Designing a minibinder against the flagellar protein FlgN

The target is the flagellar protein FlgN from a Poribacteria bacterium: MEKDLNLLRNLIEVAHQQTGLMLQAVEAEETKTLLRLLKGREAILSRIAKLMREIDEIPADILNRLRVIAKLNQTLLRGIGLKRREIAEIMAKNDIAGKMASKYKGEKGETFPMFIDISVG

The starting design is a minibinder of 89 residues: NLDAFFDFADAFRRRVAALESSGGFSLDDVAYLAELASDFYLDYILEVARRVRKRDDDDDDDDDDDDEDEADERLEVEIEKFVEFEARF

Predicted structure:
């Protein structure tokens, strides 16, 4: 029982570090690093969930640590949203440049298919 | 309950493996999966922690009935978001 709580505290600390590193990876646009951290954090969070279901009482310090991770995760989500918007703007700019180049060369009066096979949400 | 949680975890892991196998994943692809995982795992874990912690509070009577249904409902909603995303692609 006491060892289960110590393991839980260690797993939470790892998840906290992983979340911070994910934020850094998003900001630095390190795609492979972000994917590795995402996989690793999933495994840690799954172990946390399993342990918490076996523990009758969770000390306040553990709940507070989880709240700290949740707050950092909100910062991560904001960083992800900003980065995804940046990417969308770059893609739109490149698409406009492609349309202008096609218009100069083609002059067909009908636009080329500009459909990207990306679902529109 | 736990079955729905691990069903999502398994689907998420399969999606990650498919992305790796594609050979051409982008930052946007990975960032989107990170967004989904963040919503799903942390919301579930924090809700479970709040349930178990409430058993120690002085105001025991008010809180026992609703939290199980709420956690299960949140988990089902997150699974539906993931399934809906896959159905679009």
């Amino acid at each position: 029982m006491e060892k289960d709580l110590n393991l839980l505290r260690n797993l939470i600390e790892v998840a906290h570090q992983q979340t911070g590193l994910m934020l850094q990876a998003v900001e630095a646009e390190e795609t492979k690093t972000l994917l590795r951290l995402l996989k690793g954090r999933e495994a840690i969070l799954s172990r946390i969930a399993k342990l918490m279901r076996e523990i009758d009482e969770i000390p306040a310090d553990i709940l507070n640590r989880l709240r700290v991770i949740a707050k950092l995760n909100q910062t991560l989500l904001r960083g992800i949203g900003l980065k995804r918007r940046e990417i969308a703007e770059i893609m739109a700019k490149n698409d406009i440049a492609g349309k202008m180049a096609s218009k100069y060369k083609g002059e067909k009066g009908e636009t080329f298919p500009m459909f990207i096979d990306i679902s529109v949400g | 309950n736990l079955d729905a949680f691990f069903d999502f975890a398994d689907a998420f892991r399969r999606r990650v493996a498919a992305l790796e196998s594609s050979g051409g994943f982008s930052l946007d692809d990975v960032a989107y999966l990170a967004e989904l995982a963040s919503d799903f795992y942390l919301d579930y874990i924090l809700e479970v922690a709040r349930r178990v912690r409430k058993r120690d509070d002085d105001d025991d009577d008010d809180d026992d009935d609703d939290d199980e249904d709420e956690a299960d409902e949140r988990l089902e909603v997150e699974i539906e978001k993931f399934v809906e995303f896959e159905a679009r692609f």

The site on the target is mostly helical. It offers hydrophobic side chains, including Leu34, Leu35, Leu38, Leu45 and Leu66, alongside polar ones such as Asn73 and Gln74 and charged ones such as Lys39, Glu42 and Arg84. The binder meets this surface with its first two helices and the loop between them.

All structures and binding effects here are computed rather than measured, so they may be mistaken. Each candidate makes one substitution in the working design, meaning the best design so far, and is compared with it.

E20D, within the binding region of the binder, is predicted to disfavor binding to the target. Glu20, in the first helix, rests against target Leu35 and forms a salt bridge with Lys39. Aspartate keeps both interactions, although binder Leu42 loses touch with target Ile69. A side chain shorter by one carbon may hold the charge at a less suitable distance, but the local contacts show no clear cause.

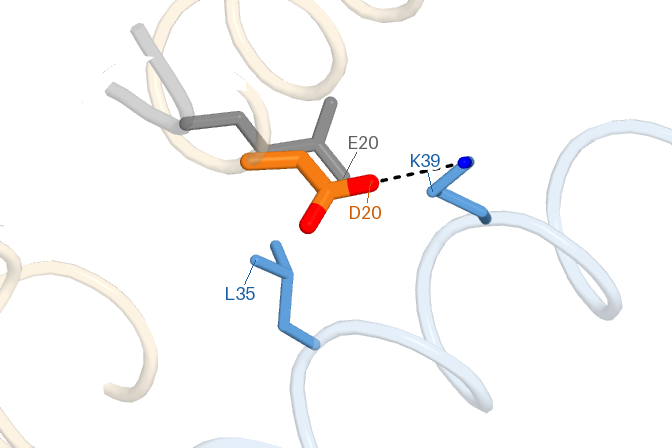
E20D beside target Leu35 and Lys39, with the old side chain in gray, the new one in orange and target residues in blue. In every panel, a dashed line is a polar contact in that particular model; some don't hold up in repeat predictions, and the text doesn't count them.

Taken alone, the F5L variant may well bind the target about as tightly as the working design, by prediction. Phe5, in the first helix, lies against target Ser46 and Ala49, whereas leucine finds no lasting partner. Binder Tyr41 moves its hydrogen bond from target Glu42 to Ser46, and binder Ile45 leaves target Ile48. The ring seems dispensable, but with nothing gained, Phe5 stays.

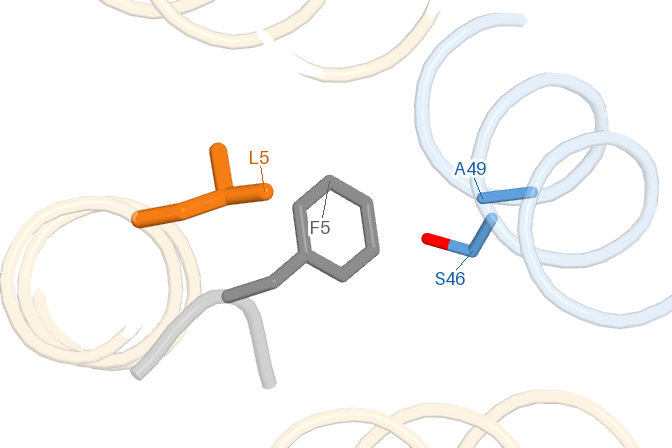
F5L with target Ser46 and Ala49.

Relative to the working design, V16W is expected to bind far worse. Val16 sits in the first helix against target Leu35 and Lys39. With tryptophan there, the binder cannot be placed reliably, so there are no new contacts to interpret. A reasonable inference is that the bulky indole does not fit a space that suits valine.

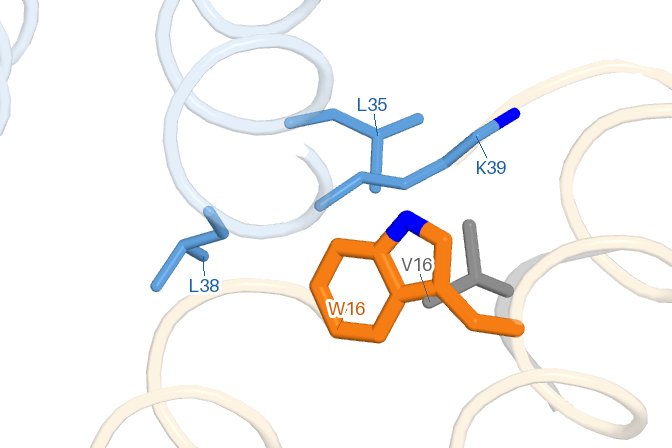
V16W with target Leu35, Leu38 and Lys39.

E20M, in the binder's first helix, is computed to disfavor binding. Methionine touches target Leu35, Arg36 and Lys39, but it has no charge and gives up the salt bridge to Lys39. The wider contact apparently does not make up for that loss.

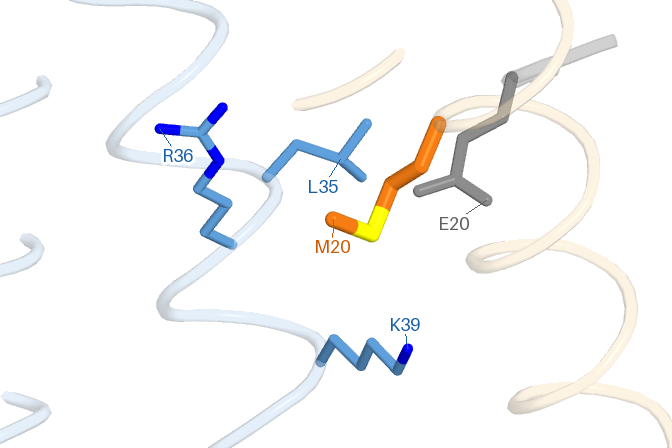
E20M with target Leu35, Arg36 and Lys39.

On its own, the R88L variant is predicted to bind about as tightly as the working design. Position 88 is in the binder's third helix, where neither arginine nor leucine keeps any contact with the target. That probably explains why so large a change in chemistry matters so little. The substitution is not kept.

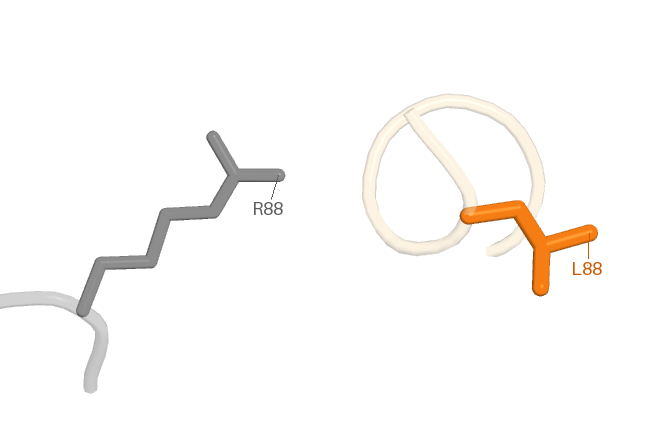
R88L, with the old binder laid onto the new pose and no target residue near enough to be drawn.

Compared with the working design, V30F is predicted to bind much worse. Val30, in the second helix, nestles against target Thr31, Leu34 and Leu35, and the phenylalanine variant yields no dependable arrangement of the two proteins. Both residues are hydrophobic, so size and shape are the likely problem: a rigid ring can hold closely fitted helices apart.

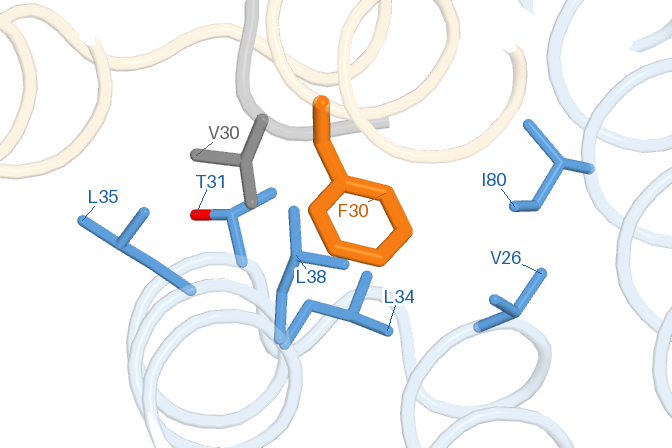
V30F with target Val26, Thr31, Leu34, Leu35, Leu38 and Ile80.

L27E, early in the binder's second helix, is expected to disfavor binding. Leu27 touches target Glu29, Thr31, Lys83 and Ile87, while the position of the glutamate variant on the target is uncertain. Although Lys83 could offer a charged partner, a carboxylate plausibly fares poorly beside acidic Glu29 and hydrophobic Ile87.

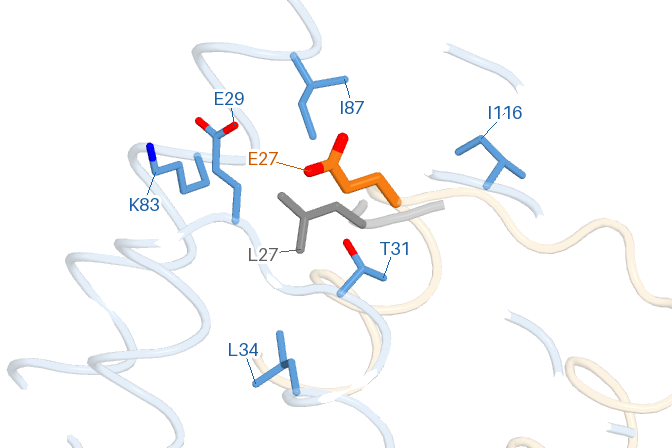
L27E with target Glu29, Thr31, Leu34, Lys83, Ile87 and Ile116.

Taken alone, the Y32E variant may well bind more tightly than the working design, as modelled. Tyr32, in the second helix, leans on target Arg84, and glutamate turns that contact into a salt bridge. Binder Asp28 and Glu35 already pair with this arginine, which suggests that it favors acidic surroundings. Elsewhere, binder Phe6 gains target Ala49 and binder Leu46 gains target Leu63, while binder Glu20 loses target Leu35 and binder Leu27 loses target Glu29 and Thr31. Y32E is carried into the working design.

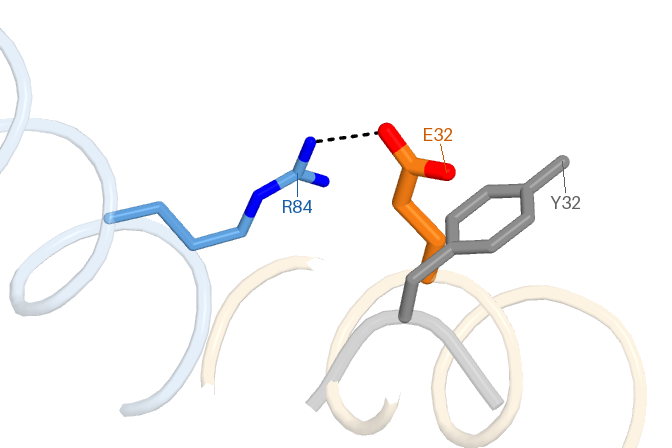
Y32E with target Arg84.

Relative to this new working design, D56R is predicted to bind worse. Binder Asp56, at the far end of the second helix, has no stable contact with the target. Arginine reaches target Glu57, but without forming a salt bridge. Binder Leu27 regains target Glu29, and binder Val52 meets the target's own Asp56. However, binder Glu20, Leu42 and Leu46 lose their packing against target Lys39, Leu45 and Leu63, respectively, and these losses may outweigh the gains.

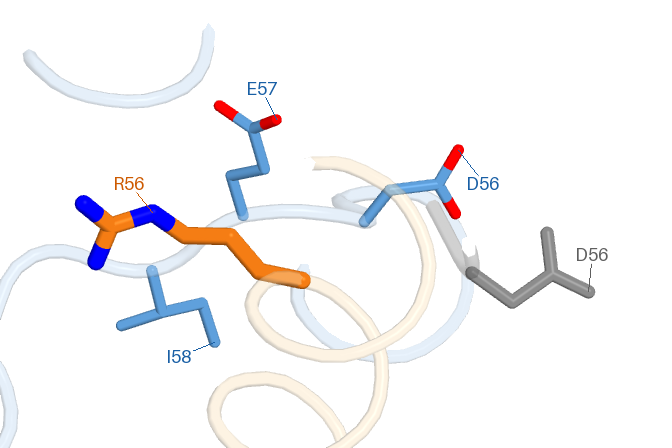
D56R with target Asp56, Glu57 and Ile58, the old binder laid onto the new pose.

E32F, within the binding region, is computed to disfavor binding strongly. Phenylalanine still lies against target Arg84, but the salt bridge is gone. The surrounding contacts largely revert to those seen with tyrosine, and binder Leu27 also loses target Lys83. Both aromatic residues trail glutamate in the predictions, which points to negative charge as the useful property at position 32.

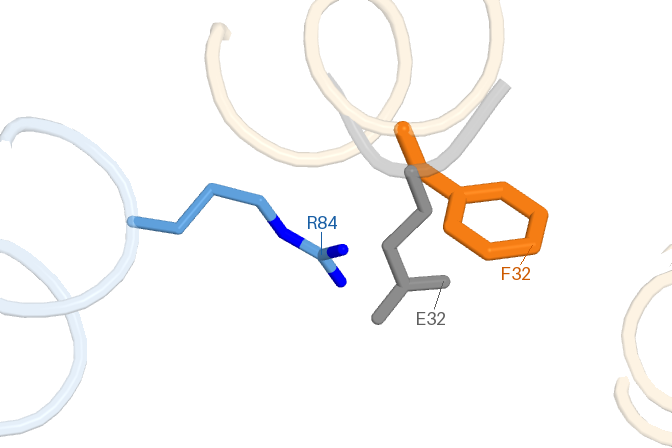
E32F with target Arg84.

By itself, the L42Q variant is expected to bind more tightly than the working design. Leu42, midway along the second helix, contacts target Leu45, Ile69 and Asn73, whereas glutamine only grazes Ala70 and Gln74. The binder shifts, however. Its Ser38 gains a hydrogen bond to target Gln74, and its Tyr41 meets target Ile69 and hydrogen bonds to the backbone of Leu66. Binder Tyr41, Ile45 and Leu46 give up packing against target Glu42, Leu45 and Leu63, respectively. The benefit may come from this resettling more than from glutamine's own contacts. L42Q joins Y32E in the working design.

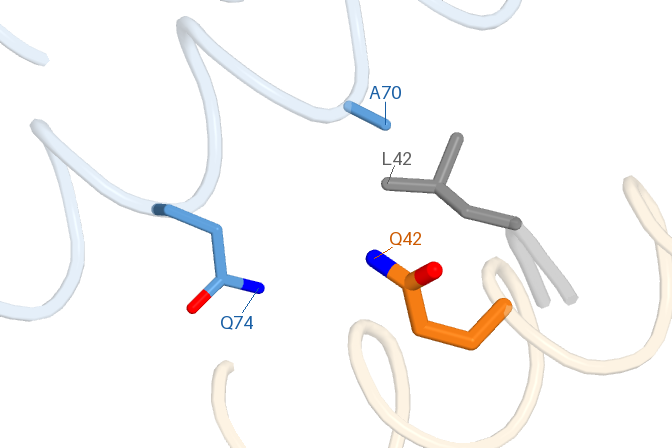
L42Q with target Ala70 and Gln74, the old binder laid onto the new pose.

Against the Y32E/L42Q working design, V30F is again predicted to bind far worse. Binder Val30 still sits against target Thr31, Leu34 and Leu35, and phenylalanine again leaves the complex without a trustworthy structure. The shift has apparently opened no extra room here.

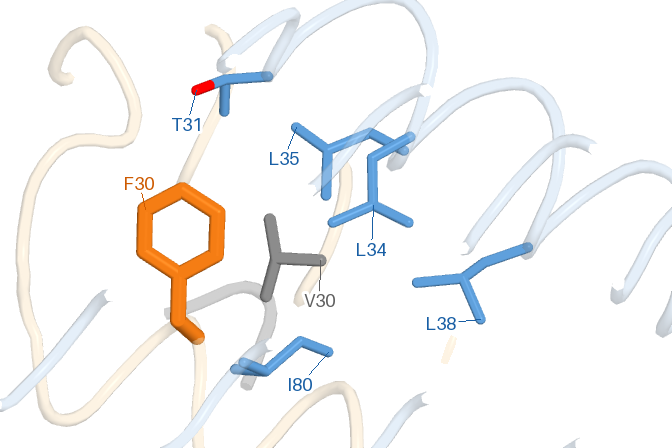
V30F with target Thr31, Leu34, Leu35, Leu38 and Ile80.

Y41Q, in the binder's second helix, has a roughly neutral predicted influence on binding. Tyr41 touches target Leu45, Leu66, Ile69 and Ala70 and hydrogen bonds to the Leu66 backbone. Glutamine retains only Leu45, while binder Ser38 picks up target Leu77. The tyrosine's broad contacts thus seem to contribute less than their extent suggests, a reason not to credit them for the effect of L42Q. Tyr41 stays.

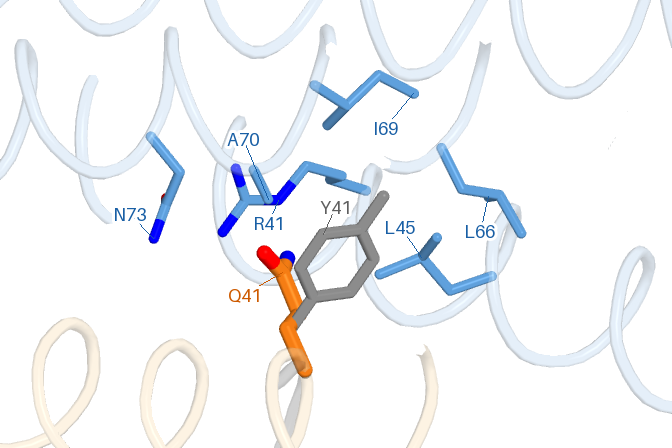
Y41Q with target Arg41, Leu45, Leu66, Ile69, Ala70 and Asn73.

Taken alone, the E20W variant is expected to bind less tightly than the working design. Binder Glu20 gives up its salt bridge to target Lys39, and tryptophan lies across target Lys32, Leu35 and Arg36 as the binder moves. With aspartate and methionine also falling short, the position seems to need both glutamate's charge and its reach.

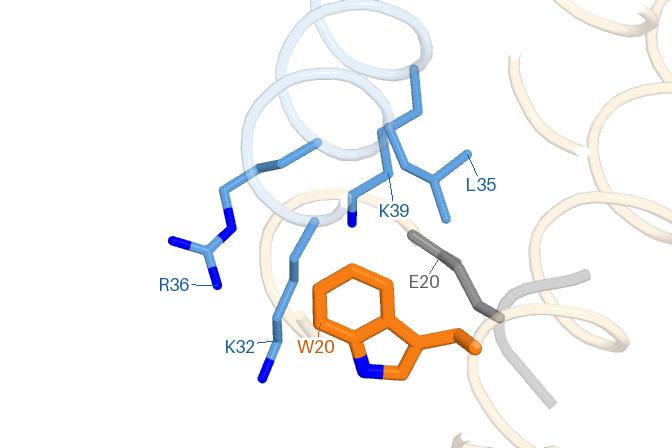
E20W with target Lys32, Leu35, Arg36 and Lys39.

Relative to the working design, R13S probably binds about the same, according to the prediction. Arg13, in the first helix, lies against target Glu42, forms a salt bridge with it and hydrogen bonds to Ser46. Serine merely brushes target Lys39, and binder Arg51 loses target Ile58. The contacts do not explain why these losses cost so little. Arg13 is retained.

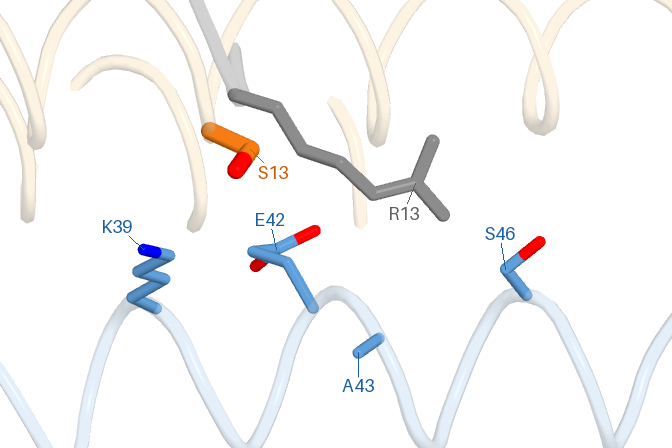
R13S with target Lys39, Glu42, Ala43 and Ser46.

A49I, within the binder's second helix, is predicted to favor binding. Ala49 touches target Leu63, whereas isoleucine engages Leu66 and Arg67 as the binder shifts. The larger hydrophobic group plausibly covers the leucine and the aliphatic stem of the arginine. Binder Phe12, Glu20 and Leu27 also gain packing against target Lys39, Leu35 and Glu29, respectively. In exchange, binder Val16 leaves target Leu35, binder Leu27 leaves target Arg84, and binder Ser38 loses a hydrogen bond to target Asn73. A49I is carried forward.

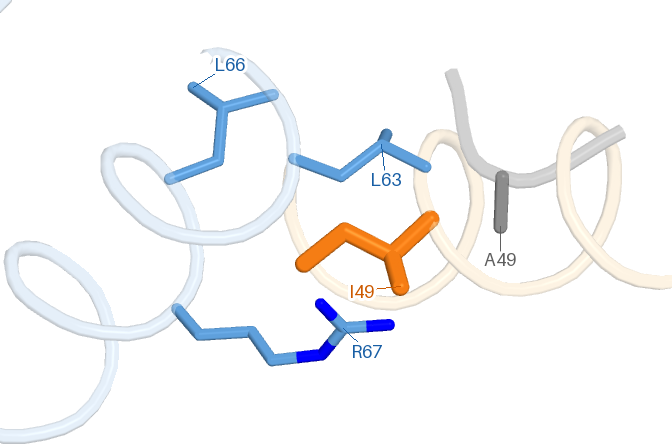
A49I with target Leu63, Leu66 and Arg67.

On its own, the A31W variant is computed to bind less tightly than the working design. Ala31, in the second helix, touches only target Arg84. Tryptophan adds target Val26, Glu29, Leu34, Ile80, Lys83 and Ile87, plus a hydrogen bond to Thr31, and binder Ala34, Glu35 and Tyr41 gain contacts too. Yet binder Glu20, Phe25 and Leu27 lose target Leu35, Thr31 and Glu29, respectively. The ring may win its contacts by disturbing the fit of its neighbors.

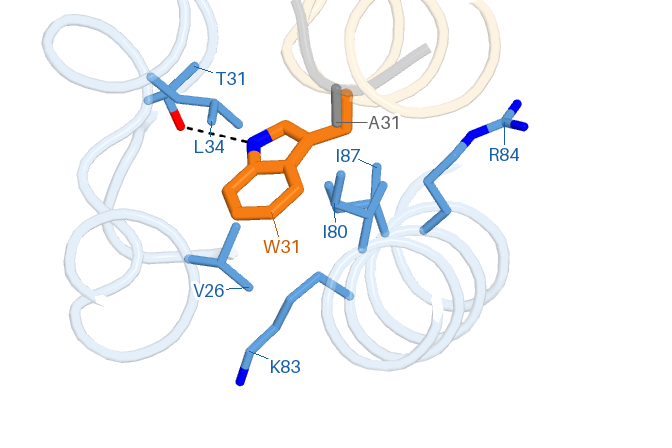
A31W with target Val26, Thr31, Leu34, Ile80, Lys83, Arg84 and Ile87.

The best design overall is Y32E/L42Q/A49I, which has a well-defined modelled interface and is predicted to bind far better than the starting design: NLDAFFDFADAFRRRVAALESSGGFSLDDVAELAELASDFYQDYILEVIRRVRKRDDDDDDDDDDDDEDEADERLEVEIEKFVEFEARF

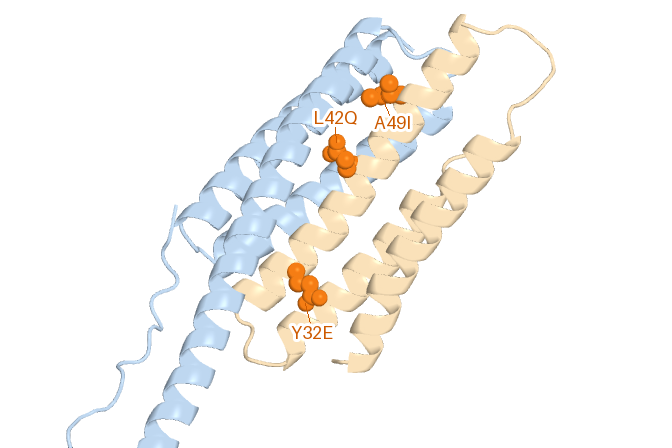
The whole final complex, with the target in pale blue, the binder in pale orange and the side chains of Y32E/L42Q/A49I as orange spheres.

Against this target, the predictions favor close hydrophobic packing supported by well-placed acidic residues. Binder Phe12, Phe25, Val30, Leu33 and Ala34 cover the patch formed by target Leu34, Leu35 and Leu38. Glutamate is preferred at binder position 20, facing target Lys39, and at position 32, where it joins Asp28 and Glu35 around target Arg84. Position 42 favors polar glutamine over leucine, and in the final model it hydrogen bonds to target Asn73, Gln74 and the backbone of Ala70. Position 49 favors the larger, hydrophobic isoleucine, set against target Leu66 and Arg67.

Binder positions 5, 13, 41 and 88 each tolerate the one replacement tried. The predictions argue against a negative charge in place of Leu27, an arginine at position 56, and large aromatic rings at positions 16, 30 and 31, where they favor keeping the compact Val16, Val30 and Ala31.